Researcher: The target is a DUF1844 domain-containing protein from Bacteria candidate phyla, possibly a single domain of it: MAEPPEEAFRITDRRRREDDAPPGRDAAPPTQVPPPPDVLPPPTTSPQPSLVDLFMMLASEAVVALGDAPDPATGQRQRVLPHAAEVIDLLLLLRAKTEGNRTVEESQILDELLYDLQLRYVRATKSAG

The starting minibinder has 92 residues: NEPGEFFRALYEIWKVLRRPGPITLSEVFDEVRKQLENFESEGDYEFAKNYVKDQLLRERGLTDEHLRIFDAKAAELKGELRRVLEAQRRAQ

Here is the predicted structure of the unmutated complex.
Amino acid sequence: MAEPPEEAFRITDRRRREDDAPPGRDAAPPTQVPPPPDVLPPPTTSPQPSLVDLFMMLASEAVVALGDAPDPATGQRQRVLPHAAEVIDLLLLLRAKTEGNRTVEESQILDELLYDLQLRYVRATKSAG
Amino acid sequence: NEPGEFFRALYEIWKVLRRPGPITLSEVFDEVRKQLENFESEGDYEFAKNYVKDQLLRERGLTDEHLRIFDAKAAELKGELRRVLEAQRRAQ
């Protein structure tokens, strides 16, 4: 395990009481303050959807179809089991089609999503009547 | 046993990672902290931590300074996780 050097910066020096929380104004830092060192830039100029993004988008669709989250378009929960099954089948198709072409993390996430969604689906078929 | 709580935790964390503008490591770790009760083990946490680091490296790029801050926050939060796991064991 590669640990970075512990001393890249001095957080205590940066926090030389800049959190003097001025009421209704930021009076303590009147000059331009450099961005905090923990700020991350926006995603790259032309970000491509990652495989994980695709998996998460489909899993979200399945959770909505299972009635386990509100539909973002309507704000309502509605169980549509045939649609949930279709989305789960799409994730299974993706697992087959990407076999041998996923990172370890991508594979672990996909397997966890499928396990969770299939279990939710079975529970929903038992209660949906 | 609650299959899917870990997936739900990862999904909530993923939503923070995908915000279109700049984010802070504090915002990311605030979300991981909210999800600690949904982890069943230190292994779940290590997986989630490595997932977050990998996503940030791929999507935004991390400087050596970002990585040092990341590792410090991750170590602190691992200590909090141990307290959460201990509390869950006692409740059983």

What is the site like?

Modeller: It combines a proline-rich loop, roughly target residues 37 to 50, with a helical surface where hydrophobic residues such as Met56 and Leu113 lie among charged ones. Every structure and binding effect here is a prediction, not an experimental finding. The starting binder has no reliable pose and is our first parent, the best design so far.

Researcher: Will tryptophan's smaller aromatic relative, tyrosine, in place of Arg18 let the binder engage the target more strongly?

Modeller: No, less strongly, the predictions say. This trades a positive charge in the binder's first helix for a ring, but neither design docks convincingly, so contacts cannot explain the drop. Arg18 stays.

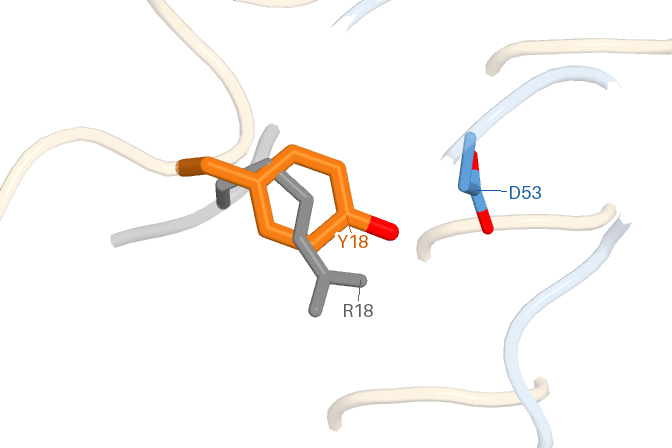
Tyrosine in place of Arg18 near target Asp53, with the old side chain gray, the new one orange and target residues blue. These views use one predicted model apiece and draw its polar contacts as dashes; the description keeps to bonds found in a majority of the models.

Researcher: In what direction, if any, would methionine in place of Pro3, valine in place of Phe7 and lysine in place of Arg58 together move binding?

Modeller: Predicted binding stays put. The substitutions lie in the binder's opening loop, first helix and third helix respectively. The pose remains uncertain, and their separate effects are unknown. None is kept.

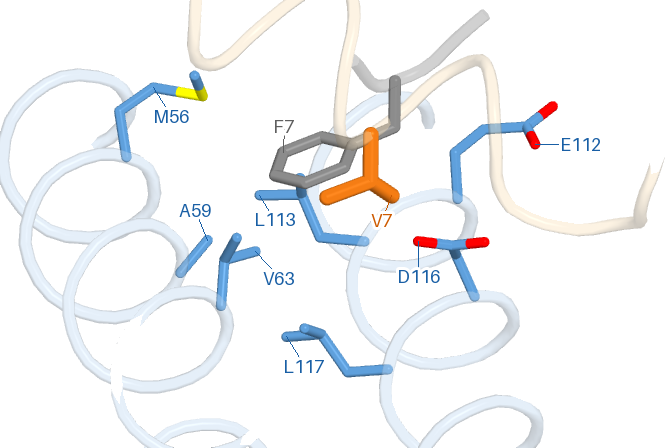
Valine in place of Phe7, with target Met56, Leu113 and Asp116.

Researcher: Verdict on asparagine in place of Glu59?

Modeller: Beneficial, as modelled. A credible pose emerges, with this third-helix residue making a backbone-to-backbone hydrogen bond to target Thr44. Since that bond uses no side chain, asparagine may help indirectly, by removing a charge or suiting the local backbone shape. This variant becomes the parent.

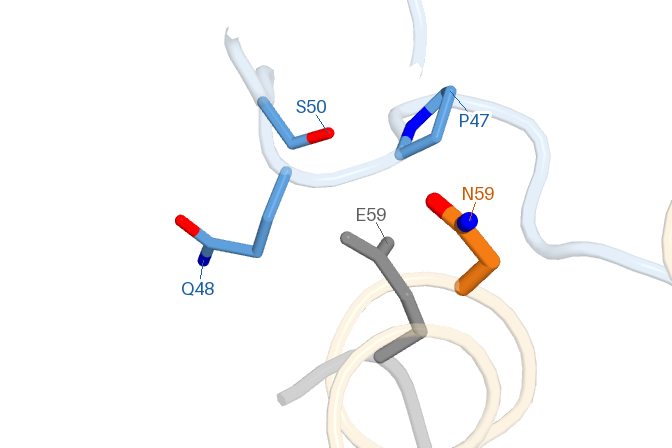
Asparagine in place of Glu59, with target Pro47, Gln48 and Ser50.

Researcher: Is binding enhanced by the variant with leucine in place of Ile23?

Modeller: No, predicted binding is essentially unaltered. Either residue in this binder loop rests against target Leu40 and pairs backbones with it, so the branching seems unimportant. Binder His66 gains contact with target Pro41, while binder Arg60 leaves target Pro42. We keep Ile23.

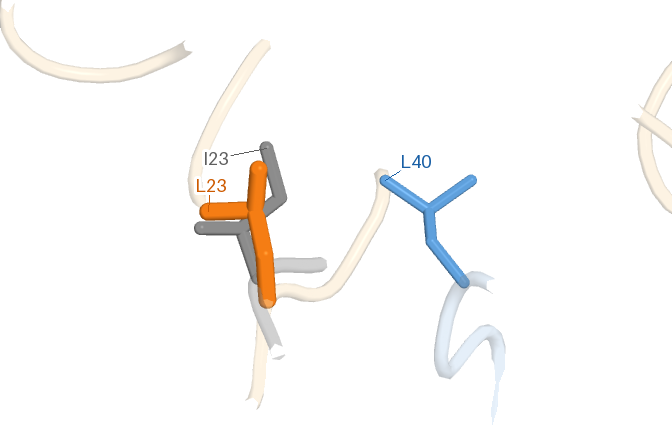
Leucine in place of Ile23, beside target Leu40.

Researcher: With tyrosine in place of Phe7, how well does this binder bind?

Modeller: Probably less well than before, by prediction. Phe7 sits against target Met56, Ala59, Leu113 and Asp116, whereas the variant has no dependable pose. The added hydroxyl may be hard to fit into this mostly hydrophobic patch. The parent stands.

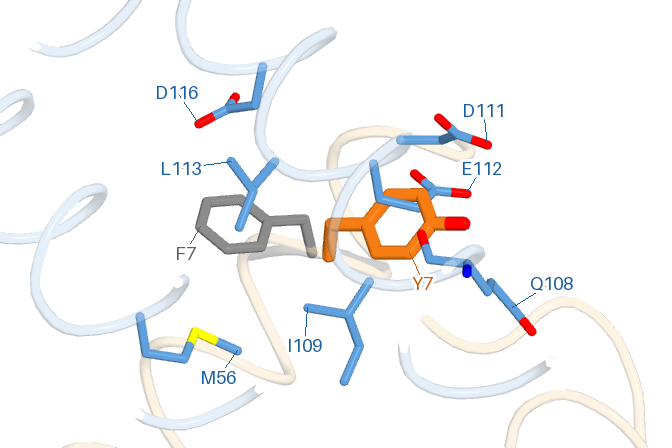
Tyrosine in place of Phe7, laid onto the parent's pose, with target Met56, Leu113 and Asp116.

Researcher: Does leucine in place of Phe47 undermine what the parent already does well?

Modeller: No, it is predicted to build on it. Both side chains reach from the binder's third helix to target Glu105, Gln108 and Ile109, and binder Tyr11 loses a hydrogen bond to target Ser60. The contacts therefore don't explain the gain, though the smaller leucine may fit more comfortably. Leu47 is carried forward.

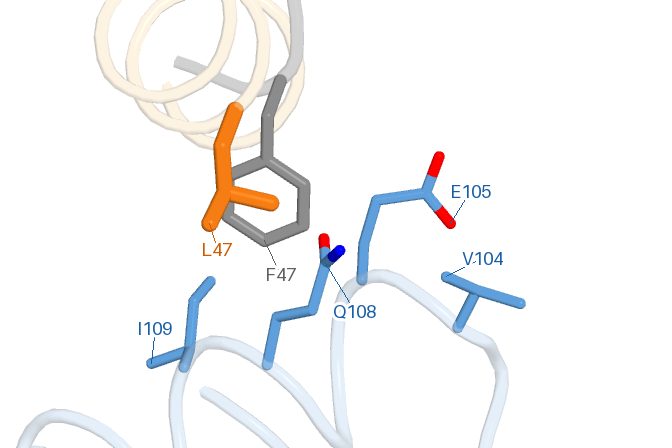
Leucine in place of Phe47, with target Glu105, Gln108 and Ile109.

Researcher: Will valine in place of Phe7, on its own, let this parent engage the target more strongly?

Modeller: Yes, much more strongly in the predictions. Phenylalanine touches target Ala59, Val63, Leu113 and Asp116; valine nestles against Leu113, Asp116 and Leu117. The backbones of binder Phe6 and Val7 now hydrogen-bond to target Asp116, binder Glu5 forms a salt bridge with target Arg120, and binder Arg8 bonds to the target's Asp68 backbone.

Binder Trp14 and Arg18 give up polar contacts with target Asp53, as does binder Gln55 with target Ser50. A smaller side chain seems to let the start of the first helix settle closer. Valine's earlier appearance, with two other substitutions in an undocked parent, showed no such gain, so context matters. We keep Val7.

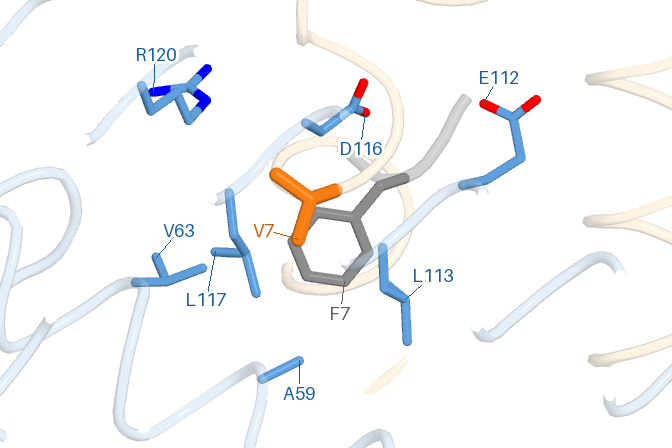
Valine in place of Phe7, with target Leu113, Asp116, Leu117 and Arg120.

Researcher: Which way, if any, would methionine in place of Arg19, lysine in place of Leu56 and tyrosine in place of Arg60 move binding?

Modeller: Sharply downward, as computed, and no trustworthy pose remains. In the parent, Arg19 only grazes target Pro43, but Leu56 in the third helix covers target Leu40. Arg60, in the following loop, lies along target Leu40, Pro42 and Pro43 and bonds to the Pro41 backbone. A charge beside that leucine or the loss of arginine's grip could each hurt, but we cannot separate them. All three are dropped.

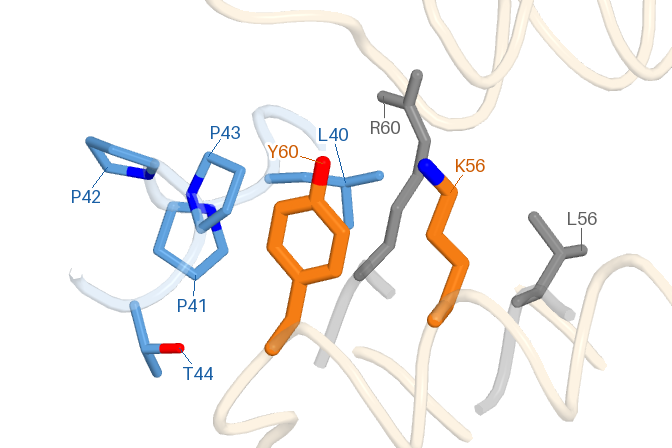
Tyrosine in place of Arg60 and lysine in place of Leu56, with target Leu40 through Thr44.

Researcher: Verdict on phenylalanine in place of Pro3, glutamate in place of Arg19 and asparagine in place of Arg58?

Modeller: Strongly detrimental, by prediction. Binder positions 3 and 19 make only glancing contacts before and after. Arg58 touches target Ser50 and bonds to the Pro49 backbone, while the shorter asparagine holds nothing steadily. Binder Arg8 also disengages from target Asp68 and Arg120. Lost reach at 58 is plausible as a cause, but unproven. The parent is unchanged.

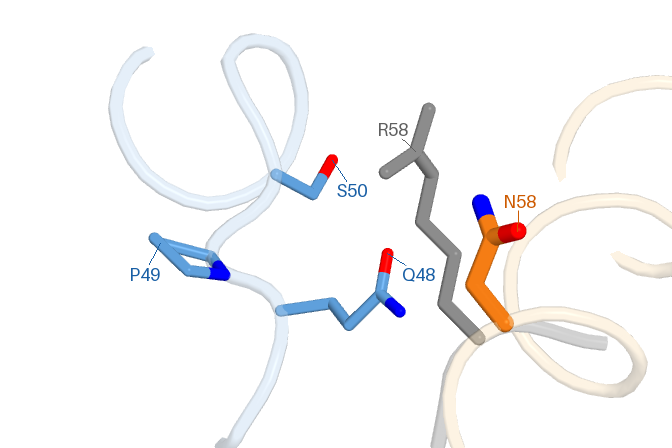
Asparagine in place of Arg58, with target Gln48, Pro49 and Ser50.

Researcher: Is binding enhanced by phenylalanine in place of Tyr11, valine in place of Leu56 and glutamate in place of Lys73?

Modeller: No, predicted binding is greatly diminished, and the pose becomes unreliable. The parent's Tyr11 lies against target Ser60, Val63 and Ala69, its Leu56 meets target Leu40, and its Lys73 brushes target Asp38. The variant removes a hydroxyl, shortens a hydrophobic side chain and puts an acid near an acid. Any could contribute, and none is kept.

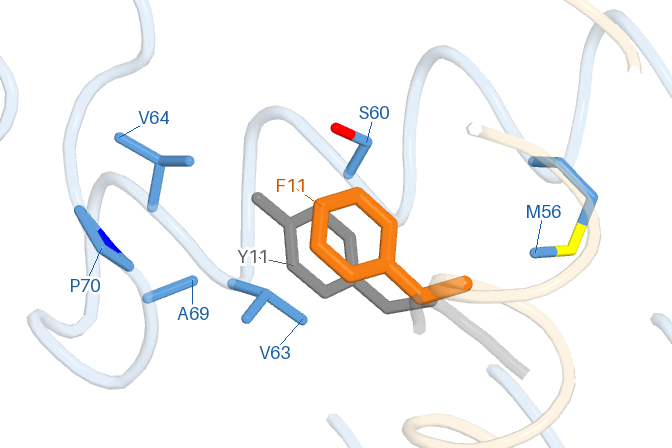
Phenylalanine in place of Tyr11, with target Ser60, Val63 and Ala69.

Researcher: With tryptophan in place of Asn50, how well does the binder bind?

Modeller: Probably far less well, the predictions suggest. Asn50, in the third helix, skims target Glu105; tryptophan finds no stable partner, and the pose shifts. Binder His66 picks up target Asp38, but the first helix loses its salt bridge to target Arg120 and both backbone bonds to target Asp116. The bulky ring seems poorly accommodated in this parent, so we discard the variant.

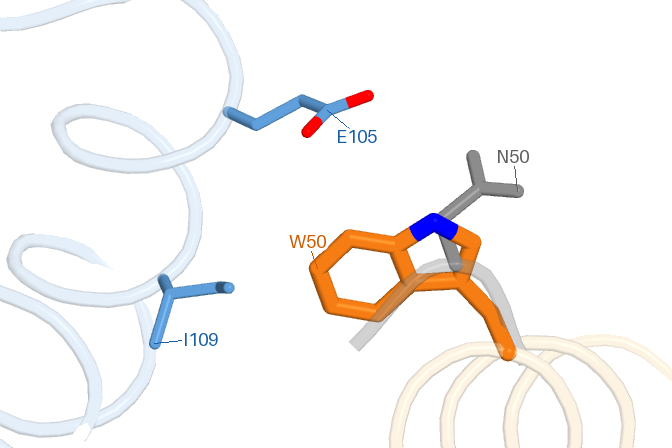
Tryptophan in place of Asn50, with target Glu105 and Ile109.

Researcher: Do glutamine in place of Asn1, tryptophan in place of Asn50 and arginine in place of Lys73 together undermine the parent?

Modeller: No, they are predicted to build on it. Binder position 1 stays free of lasting contact. This time Trp50 settles onto target Val52, Glu105 and Ile109, and binder Leu47 gains contact with that glutamate. In the fourth helix, Arg73 turns lysine's faint touch into a salt bridge with target Asp38. That anchor might steady a pose in which the ring fits, though this variant cannot assign credit. All three enter the parent.

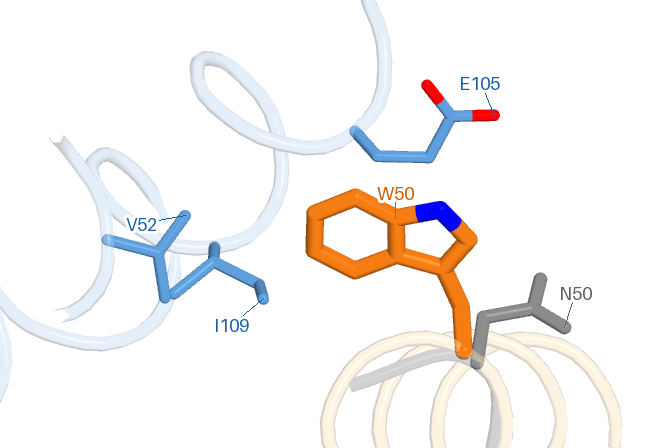
Tryptophan in place of Asn50, with target Val52, Glu105 and Ile109.

Researcher: Will asparagine back in place of Trp50 let the binder engage more strongly?

Modeller: No, less strongly, as modelled. Asparagine hydrogen-bonds to target Glu105 but leaves Val52 and Ile109, and binder Leu47 loses its contact with the glutamate. Binder Arg60 gains contact with target Pro41. Covering hydrophobic surface appears worth more than the new bond, provided the ring can seat itself. Trp50 stays.

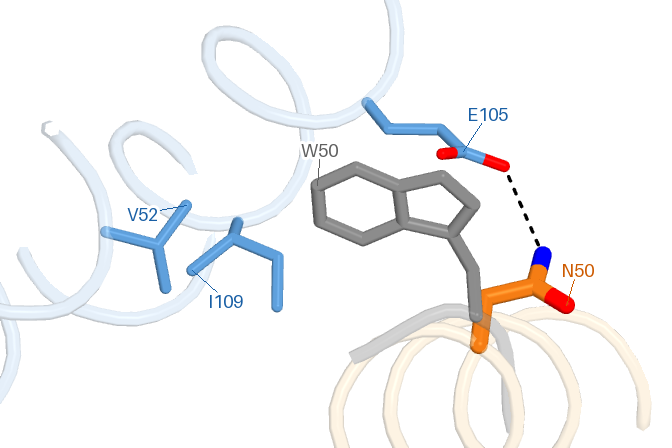
Asparagine in place of Trp50, with target Val52, Glu105 and Ile109.

Researcher: In what direction, if any, would phenylalanine back in place of Val7 move binding?

Modeller: Steeply downward, by prediction. The ring reaches target Met56 and Ala59 but gives up Leu117. The backbone bonds from binder positions 6 and 7 to target Asp116 vanish, along with binder Glu5's salt bridge and binder Arg8's packing on target Asp68. Binder Gly4 bonds to that Asp116 instead. Again, bulk seems to keep the helix from seating closely. We retain Val7.

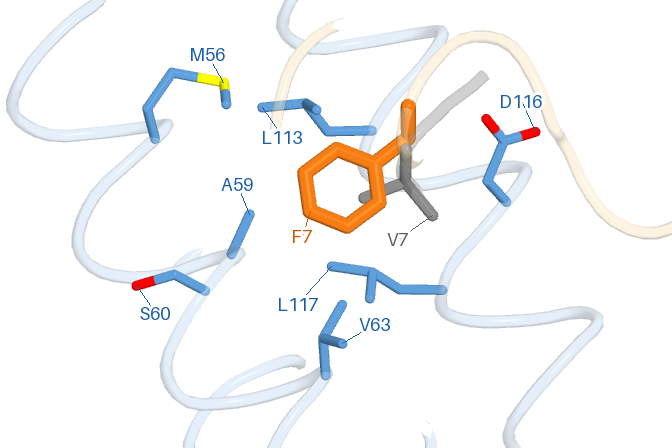
Phenylalanine in place of Val7, with target Met56, Ala59, Leu113 and Asp116.

Researcher: Verdict on glutamine in place of Arg73?

Modeller: Detrimental in the predictions. Neutral glutamine cannot keep the salt bridge with target Asp38 and finds no other steady contact. This supports a contribution from arginine's charge and reach, and Arg73 remains.

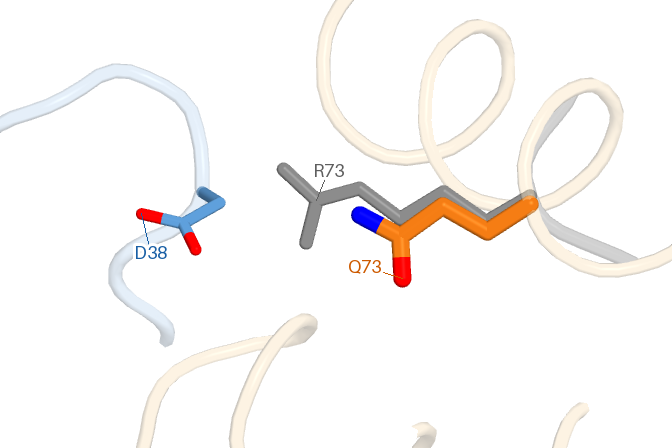
Glutamine in place of Arg73, near target Asp38.

Researcher: Is binding enhanced by methionine in place of Glu65?

Modeller: No, computed binding is diminished. Either residue in the fourth helix only skirts target Pro37, and binder Leu47 loses contact with target Glu105. The local contacts offer no clear explanation. Glu65 stays.

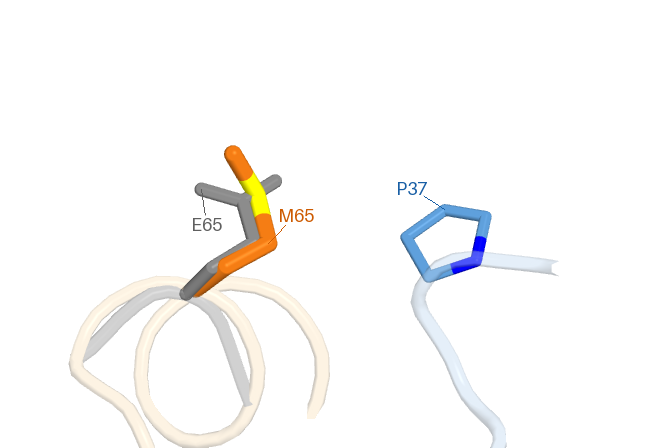
Methionine in place of Glu65 near target Pro37, with the parent laid onto the new pose.

Researcher: Which design is best overall?

Modeller: The one carrying Gln1, Val7, Leu47, Trp50, Asn59 and Arg73. It has a confidently modelled interface and is predicted to bind far better than the start: QEPGEFVRALYEIWKVLRRPGPITLSEVFDEVRKQLENFESEGDYELAKWYVKDQLLRNRGLTDEHLRIFDARAAELKGELRRVLEAQRRAQ

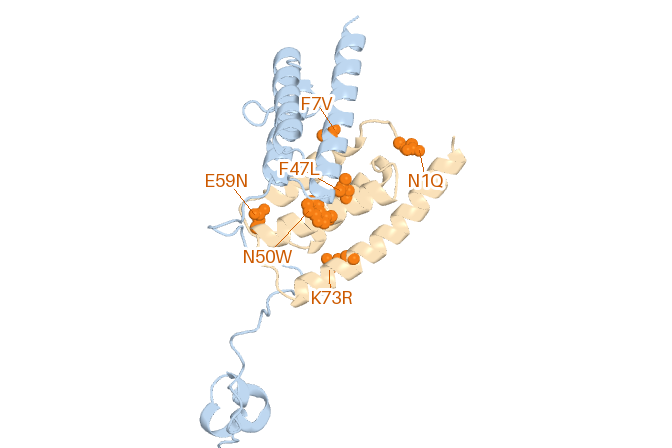
The final complex, with the target pale blue, the binder pale orange and side chains that differ from the start as orange spheres.

Researcher: What does this target want from a binder?

Modeller: On the helical surface, the predictions favor a small hydrophobic residue at binder position 7, against target Leu113 and Leu117, with the neighboring backbone bonded to target Asp116 and an acid at binder position 5 facing target Arg120. Binder Leu10, Tyr11 and Trp14 cover the patch around target Met56 and Ser60. Near target Ile109, leucine is preferred to phenylalanine at binder position 47, and tryptophan at 50 helps only alongside the substitutions that accompanied it.

Along the target's loop, they favor asparagine over glutamate at binder position 59, isoleucine or leucine at 23 against target Leu40, and arginine at 73 for target Asp38. Binder Leu56, Arg58 and Arg60 also hold this loop and look worth preserving, though they were changed only in combinations. The predictions argue against aromatic bulk at binder position 7, neutral glutamine at 73 and methionine at 65, and against assuming that a substitution behaves alike in every parent.